Designing a minibinder against LptC

The target is LptC from Gemmatimonadota, the periplasmic protein of the ABC transporter that exports lipopolysaccharide. The sequence used may cover only one domain: MKRLALVLLLAACSQTTAPNRTAVFEANADQVTIGMRMKMTEEGTTKADLHADTAVTPPGSSRTNLTGVRLVFSTPSGKDGKLTSKKGEYDPTSQVMVARGGVVLIVPGEAGKGTRTITSEELHWDQRGDRVWSEKKTTMVEEGRTLHTQGFTSDTRFQNISGKSASTGSVQVGDGGIRF

The site centres on a stretch of β-strand that alternates between greasy and polar side chains. The starting design is a 67-residue minibinder: GERYYVIEYYYRSSSKPTVIKIEVGDNLLKVEVDPGFDYKIEDGFLTLELPPLEEVDIRVYFRKESN

Predicted starting complex, target first:
Amino acid sequence: MKRLALVLLLAACSQTTAPNRTAVFEANADQVTIGMRMKMTEEGTTKADLHADTAVTPPGSSRTNLTGVRLVFSTPSGKDGKLTSKKGEYDPTSQVMVARGGVVLIVPGEAGKGTRTITSEELHWDQRGDRVWSEKKTTMVEEGRTLHTQGFTSDTRFQNISGKSASTGSVQVGDGGIRF
Amino acid sequence: GERYYVIEYYYRSSSKPTVIKIEVGDNLLKVEVDPGFDYKIEDGFLTLELPPLEEVDIRVYFRKESN
């Protein structure tokens, strides 16, 4: 009896080690990491792979603020797209991400040939709404063609990319944009 | 059939403990945590305190609705 009780106590102590690990979250512990990765896999296929240098989710918020954003994602071509930015914001409830600061989006070109590069200071990605867009100045480059616009819109598969402009340097005006 | 998707989270803490909070919702099938740090699931959230200078892989499996 006493030997069994002693053994159980030792096992319980070694198994439920830290009240600090199971029962206690520090009241002032940050929701900040110095490295973050989020990888989505569906039926063995990676759909998206997000890295950030830091991630902060403030208390009482569902939004996460990111620094050093690097996203790799699947496209229908079978080749990956990439997005990088200095900062980002992600809301898991709405599934809307905002990238800010030196945003570079690289996607496969038509039929998977070459690449298309889209740069801006801000980019919104709404997966649920199947829309990627910016209202900031945008530069789009594909195979030596460069287009400067006052924003762009696209689907999340980048099959329908169009630029928006009201400036004299653009080939299009109005809401429809120019097909890139 | 029951289809699923996986979100794999990787976190690395600084010299301070870090509380990780992940929305898991109602479609949660299972969770795998490596190393095996303790965690709790309450009110649709997974919560884990990562000790200082540690890293953790968290795999969250979700039911995917057919159609």

Binder strand 1 pairs with target residues I34 to T41 through backbone hydrogen bonds, while strand 2 lies near the target's Q31 to T33. All structures and binding effects here are computed, not measured, and may be mistaken. Each candidate is built on and compared with the incumbent, the best design so far.

Candidate 1 carries Y9L and E49S, and is predicted to leave binding about the same. Leucine at position 9 in strand 1 packs against the target's M38, as tyrosine did. Serine at 49 in strand 5 still touches the target's F25 and removes a negative charge near its E26. Elsewhere, binder E23 reaches target T93 and binder S14 leaves target I34. The starting design stays the incumbent.

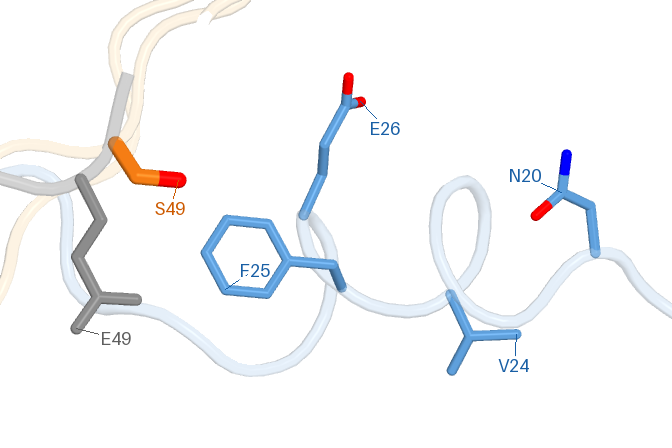
E49S near the target's N20, V24, F25 and E26, with the old side chain in gray, the new one in orange and target residues in blue. Each close-up shows one of several predicted models, with close polar atoms joined by dashes; a bond that most other predictions lack is treated as absent in the text.

Candidate 2, with Y4F, R12L and V19A, is predicted to impair binding. No reliable pose emerges, so there are no new contacts to read. Y4 and V19 only grazed the target, whereas R12 packed on its I34 and hydrogen-bonded to the backbone at I34 and G35. That makes R12L a plausible but unproven cause. The edits are dropped.

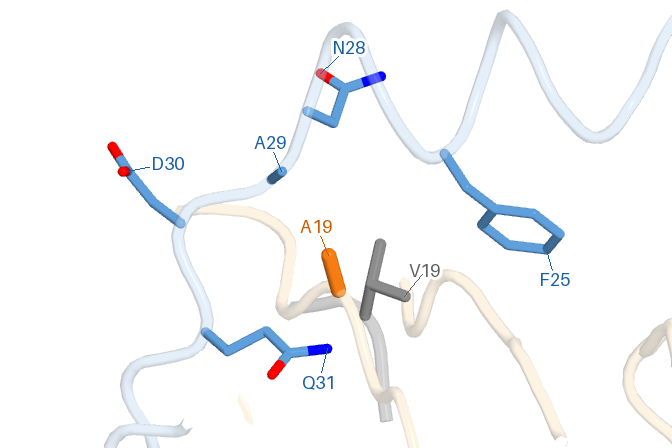
V19A beside the target's F25, N28, A29, D30 and Q31.

Candidate 3 makes T18I and V19L in strand 2, a pair predicted to improve binding. The pose shifts. Isoleucine has no hydroxyl, so position 18 loses its hydrogen bond to the target's V32 backbone and makes only glancing contact. L19, however, bonds through its backbone to the target's Q31, which valine merely brushed. Binder Y10 gains contact with target G35, and S14 leaves target I34. The new anchoring at 19 may outweigh the loss at 18. This becomes the incumbent.

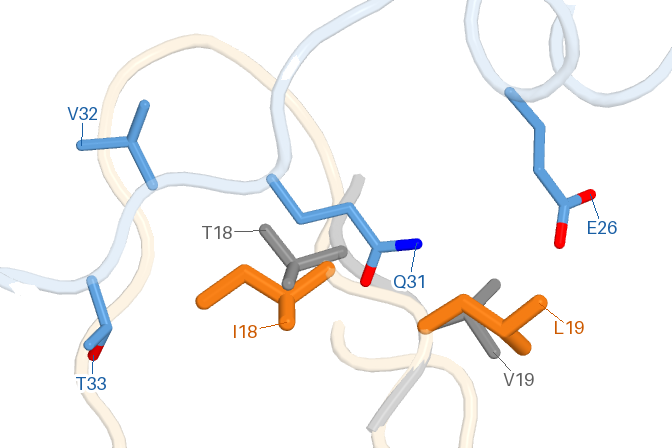
T18I and V19L near the target's E26, Q31, V32 and T33, with the old binder laid onto the new pose.

Candidate 4 adds Y10W, D38I and P52A, and is predicted to improve binding. In a shifted pose, W10 keeps the backbone pairing with the target's R37 and spreads across G35, M36 and R37, where tyrosine missed M36. A broad, flat ring suits a surface left open by glycine. Binder R12 also gains a backbone bond to target G35. In the loops, I38 just reaches the target's R21 and T22, and position 52 still has no lasting contact. Tryptophan is the likeliest contributor, and all three edits are kept.

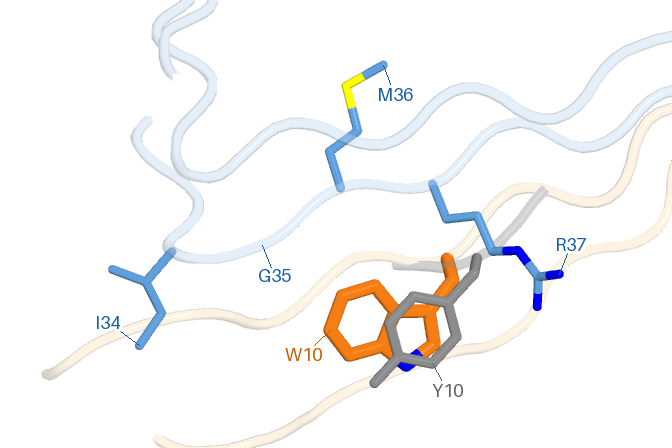
Y10W against the target's I34, G35, M36 and R37.

With V6N and G36T, candidate 5 is predicted to impair binding severely. N6 still pairs with the target's T41, and loop position 36 loses only a faint contact with its R21. The pose moves, though: binder P17 gains a backbone bond to target D30, while R12 loses its bond to G35 and I18 comes off Q31 and V32. Asparagine favors strands less than valine does, and threonine restricts a loop more than glycine, so either could distort the binder. The incumbent stands.

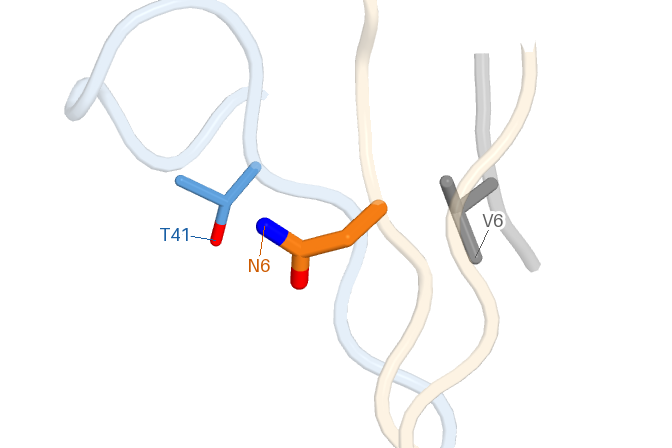
V6N opposite the target's T41.

Candidate 6 combines R12T and S13Y, and a large impairment of binding is predicted. The model cannot place it with confidence. R12 held the end of strand 1 against the target's I34 and G35, and S13 lightly touched I34. A short branched residue followed by a bulky ring may fit this end poorly. Neither edit is kept.

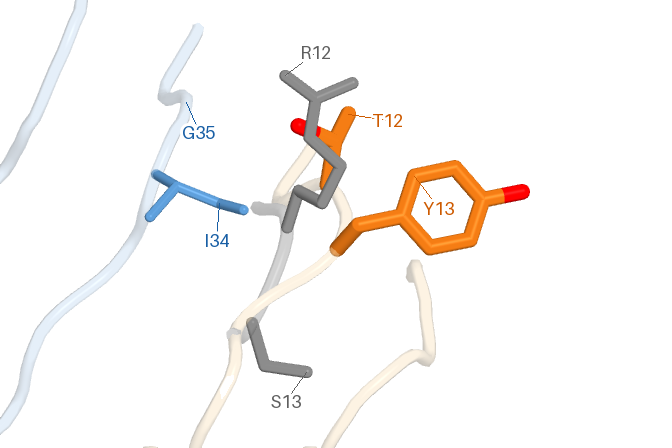
R12T and S13Y near the target's I34 and G35, with the variant laid onto the earlier design's pose.

Candidate 7 brings I18T, Y39M and E54Q, which together are predicted to improve binding. The pose adjusts, and the restored threonine packs on the target's Q31 and again hydrogen-bonds to the V32 backbone. Its hydroxyl can satisfy an exposed backbone group, as isoleucine cannot. Position 39 in strand 4 has no stable target contact either way, and Q54 gives up a loop salt bridge to the target's R21. This is the new incumbent, with T18 and L19 now side by side.

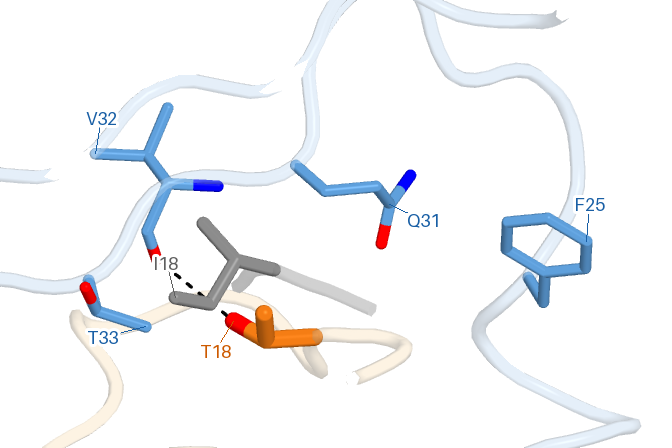
I18T beside the target's F25, Q31, V32 and T33.

The strand 2 edits L19Q and E23N in candidate 8 are predicted to impair binding. Q19 packs on the target's F25 and Q31 but lacks the backbone bond to Q31, and neighboring T18 loses its own packing on Q31. N23 keeps contact with the target's P92 and adds a hydrogen bond to its backbone, which apparently does not compensate. The incumbent is unchanged.

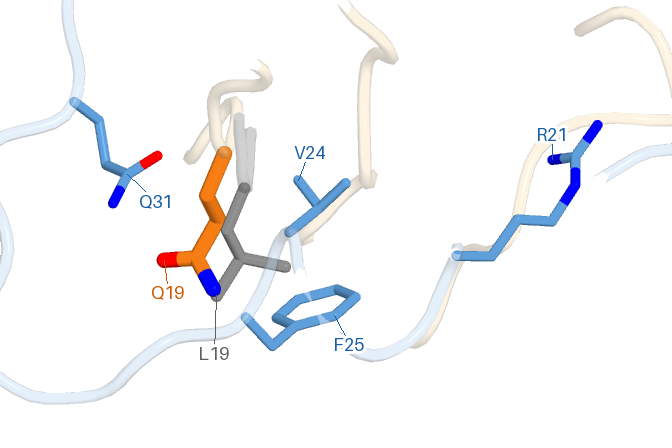
L19Q among the target's R21, V24, F25 and Q31.

Candidate 9 carries P17G, L46F and R59K, and is predicted to impair binding strongly. As the pose shifts, loop position 17 trades a glancing contact with the target's Q31 for equally faint ones with F25, A29 and D30. Positions 46 and 59, in strands 5 and 6, have no consistent contact before or after. The contacts do not explain the result, though glycine may loosen the loop leading into strand 2. The edits are discarded.

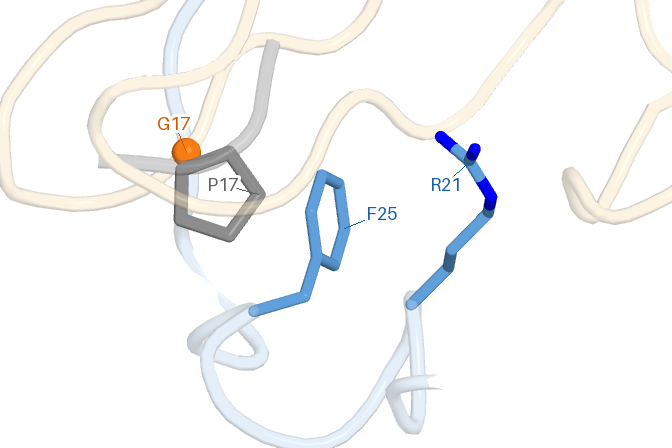
P17G with the target's R21 and F25.

For candidate 10, with S14T and D57H, the prediction is impaired binding. In the loop, T14 keeps its packing on the target's I34 and adds a hydrogen bond to D30, while position 57 stays out of steady contact. Binder P17 pairs with target D30, E8 forms a salt bridge with target K39, and W10 also reaches K39. But W10 leaves target G35 and M36, and R12 loses its bond to G35. The grip around G35 seems to matter more than the additions. The incumbent stays.

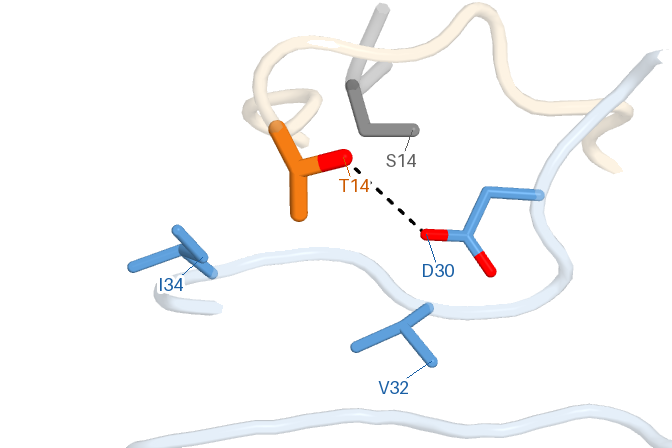
S14T near the target's D30, V32 and I34.

Candidate 11 makes Y11L, S14T and T18I, and is predicted to impair binding greatly. L11 in strand 1 still touches the target's T33 and M36, though with a smaller side chain, and T14 still touches I34. In the shifted pose, I18 packs on target T33 instead of Q31 and loses the bond to V32. W10 comes off target M36, and R12 loses its bond to G35. Both strands appear less well seated, and nothing is carried forward.

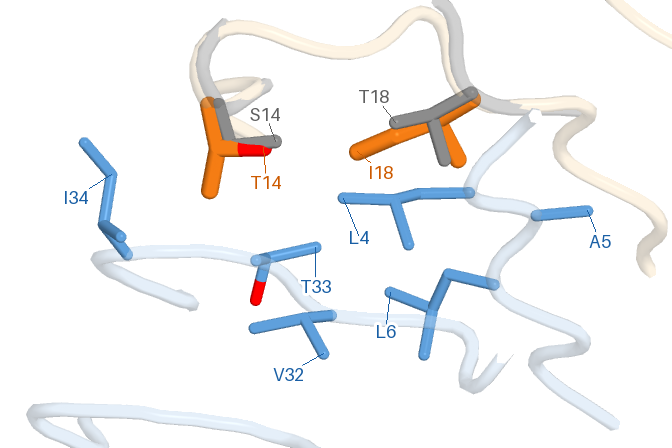
T18I and S14T with the target's L4, A5, L6, V32, T33 and I34, the old binder laid onto the new pose.

I20P, F37M and E49A make up candidate 12, which is predicted to impair binding sharply. Position 20 only brushes the target's T33 either way, but proline lacks a backbone NH and probably disturbs strand 2. Consistent with that, T18 loses its hold on target Q31 and V32. E49, which in the incumbent forms a salt bridge with the target's R21, becomes an alanine against V24 and F25. Loop position 37 makes no lasting contact. The displaced binder finds new contacts with target F25, A29 and D30, but the candidate is set aside.

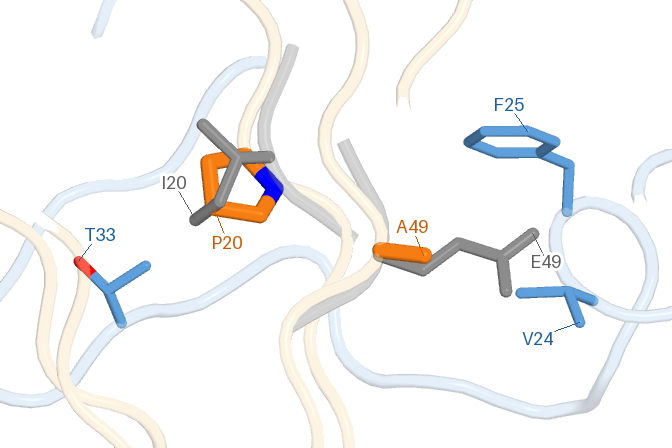
E49A and I20P near the target's V24, F25 and T33, with the old binder laid onto the new pose.

Candidate 13, with E8Q, S13W and E23H, is predicted to impair binding severely. It yields no dependable pose. In the incumbent, E8 pairs with the target's K39 backbone, S13 grazes its I34 and E23 rests on its P92. As in candidate 6, a large ring replaces S13, which hints at limited room without isolating the cause. The incumbent holds.

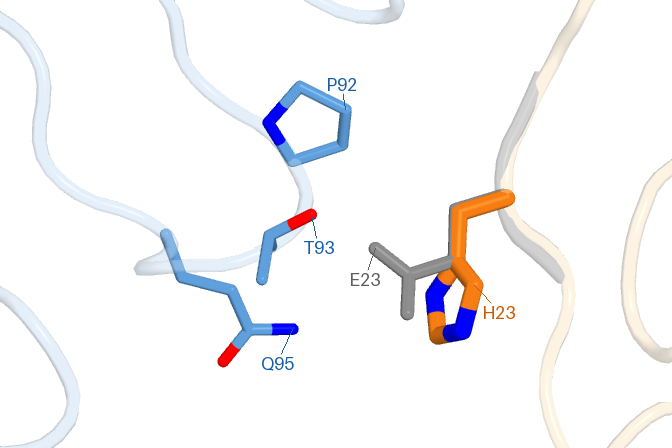
E23H near the target's P92, T93 and Q95, with the variant laid onto the earlier design's pose.

Candidate 14 pairs P17G with T18I, and binding is predicted to be much impaired. G17 makes a backbone bond to the target's V24, and I18 packs along Q31, V32 and T33, but the hydroxyl bond to V32 is gone. Extra greasy contact may be a poor substitute for that bond, and a looser loop could add to the cost. Both edits are dropped.

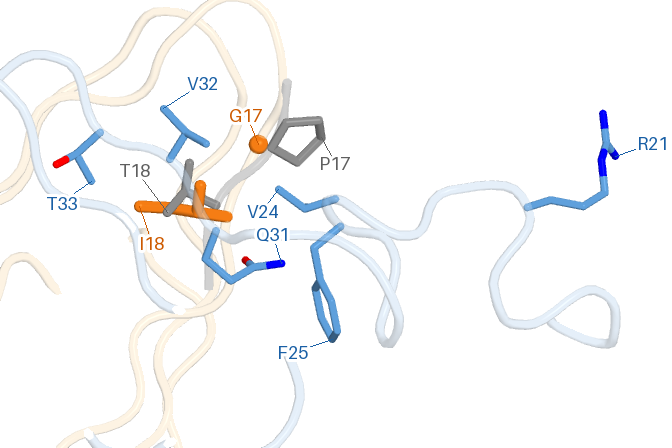
T18I and P17G with the target's R21, V24, F25, Q31, V32 and T33.

Candidate 15 changes strand 1 with Y4K, V6H and I7Y, and is predicted to impair binding strongly. K4 gains backbone bonding to the target's E43, H6 adds packing on T41, and Y7 touches M38 and M40 as isoleucine did. The pose shifts, with binder R3 bridging to target E42 and E8 packing on target K39. Meanwhile, Y5 comes off target M40 and K64 stops packing on E42. Replacing two β-branched residues with rings may unsettle the strand. The incumbent is retained.

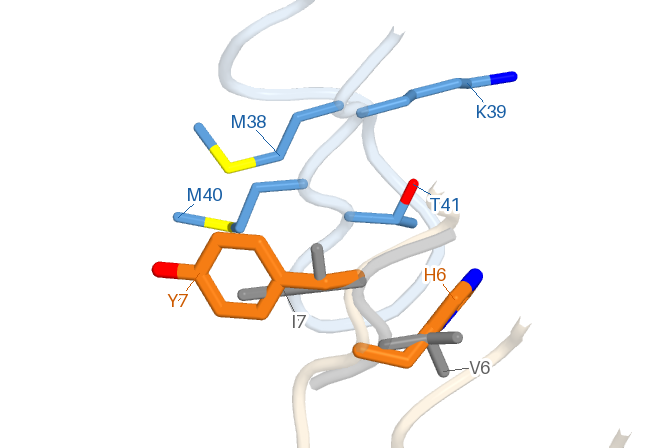
I7Y and V6H along the target's M38, K39, M40 and T41.

Candidate 16 carries I7W, Y9W and R12V, and a large impairment of binding is predicted. W7 still packs on the target's M38 and M40, W9 reaches M36 as well as M38, and V12 preserves the contacts with I34 and G35. The contacts alone do not account for this, although two tryptophans on one face of the strand may be crowded. The edits are not kept.

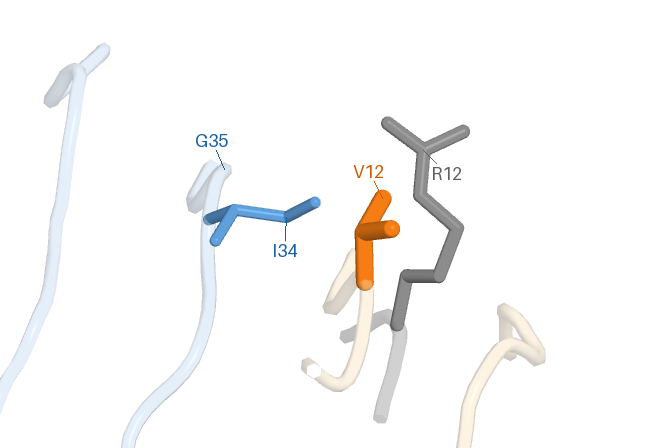
R12V beside the target's I34 and G35.

The best design overall is candidate 7: GERYYVIEYWYRSSSKPTLIKIEVGDNLLKVEVDPGFIMKIEDGFLTLELPALQEVDIRVYFRKESN

It differs from the start by Y10W, V19L, D38I, Y39M, P52A and E54Q. It is predicted to bind far better than the starting design, and its interface is modelled with confidence.

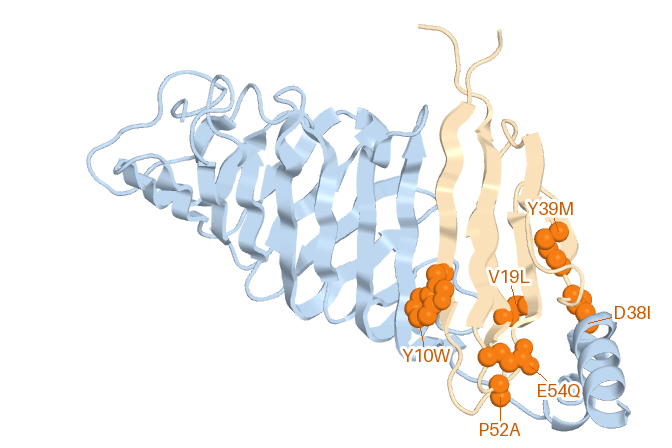
The final complex, with the target in pale blue, the binder in pale orange and side chains that differ from the start as orange spheres.

The predictions favor a binder that pairs along the target's strand, with backbone bonds from positions 6, 8, 10 and 12 to target T41, K39, R37, G35 and I34. Hydrophobic and aromatic side chains at 5, 7, 9 and 11 cover the target's M40, M38 and M36, and a broad ring at 10 lies over G35 to R37. On strand 2, the favored combination is a hydroxyl at 18 for the target's V32 backbone and leucine at 19 beside its Q31. At the margins, binder R3, K64 and E49 form salt bridges with target E43, E42 and R21.

The predictions disfavor candidates that replace V6 or R12, put large rings at 7 or 13, put glycine at 17 or proline at 20, or gain peripheral contacts while loosening the hold around the target's G35. Every candidate carries several edits, so these preferences are inferences from combinations.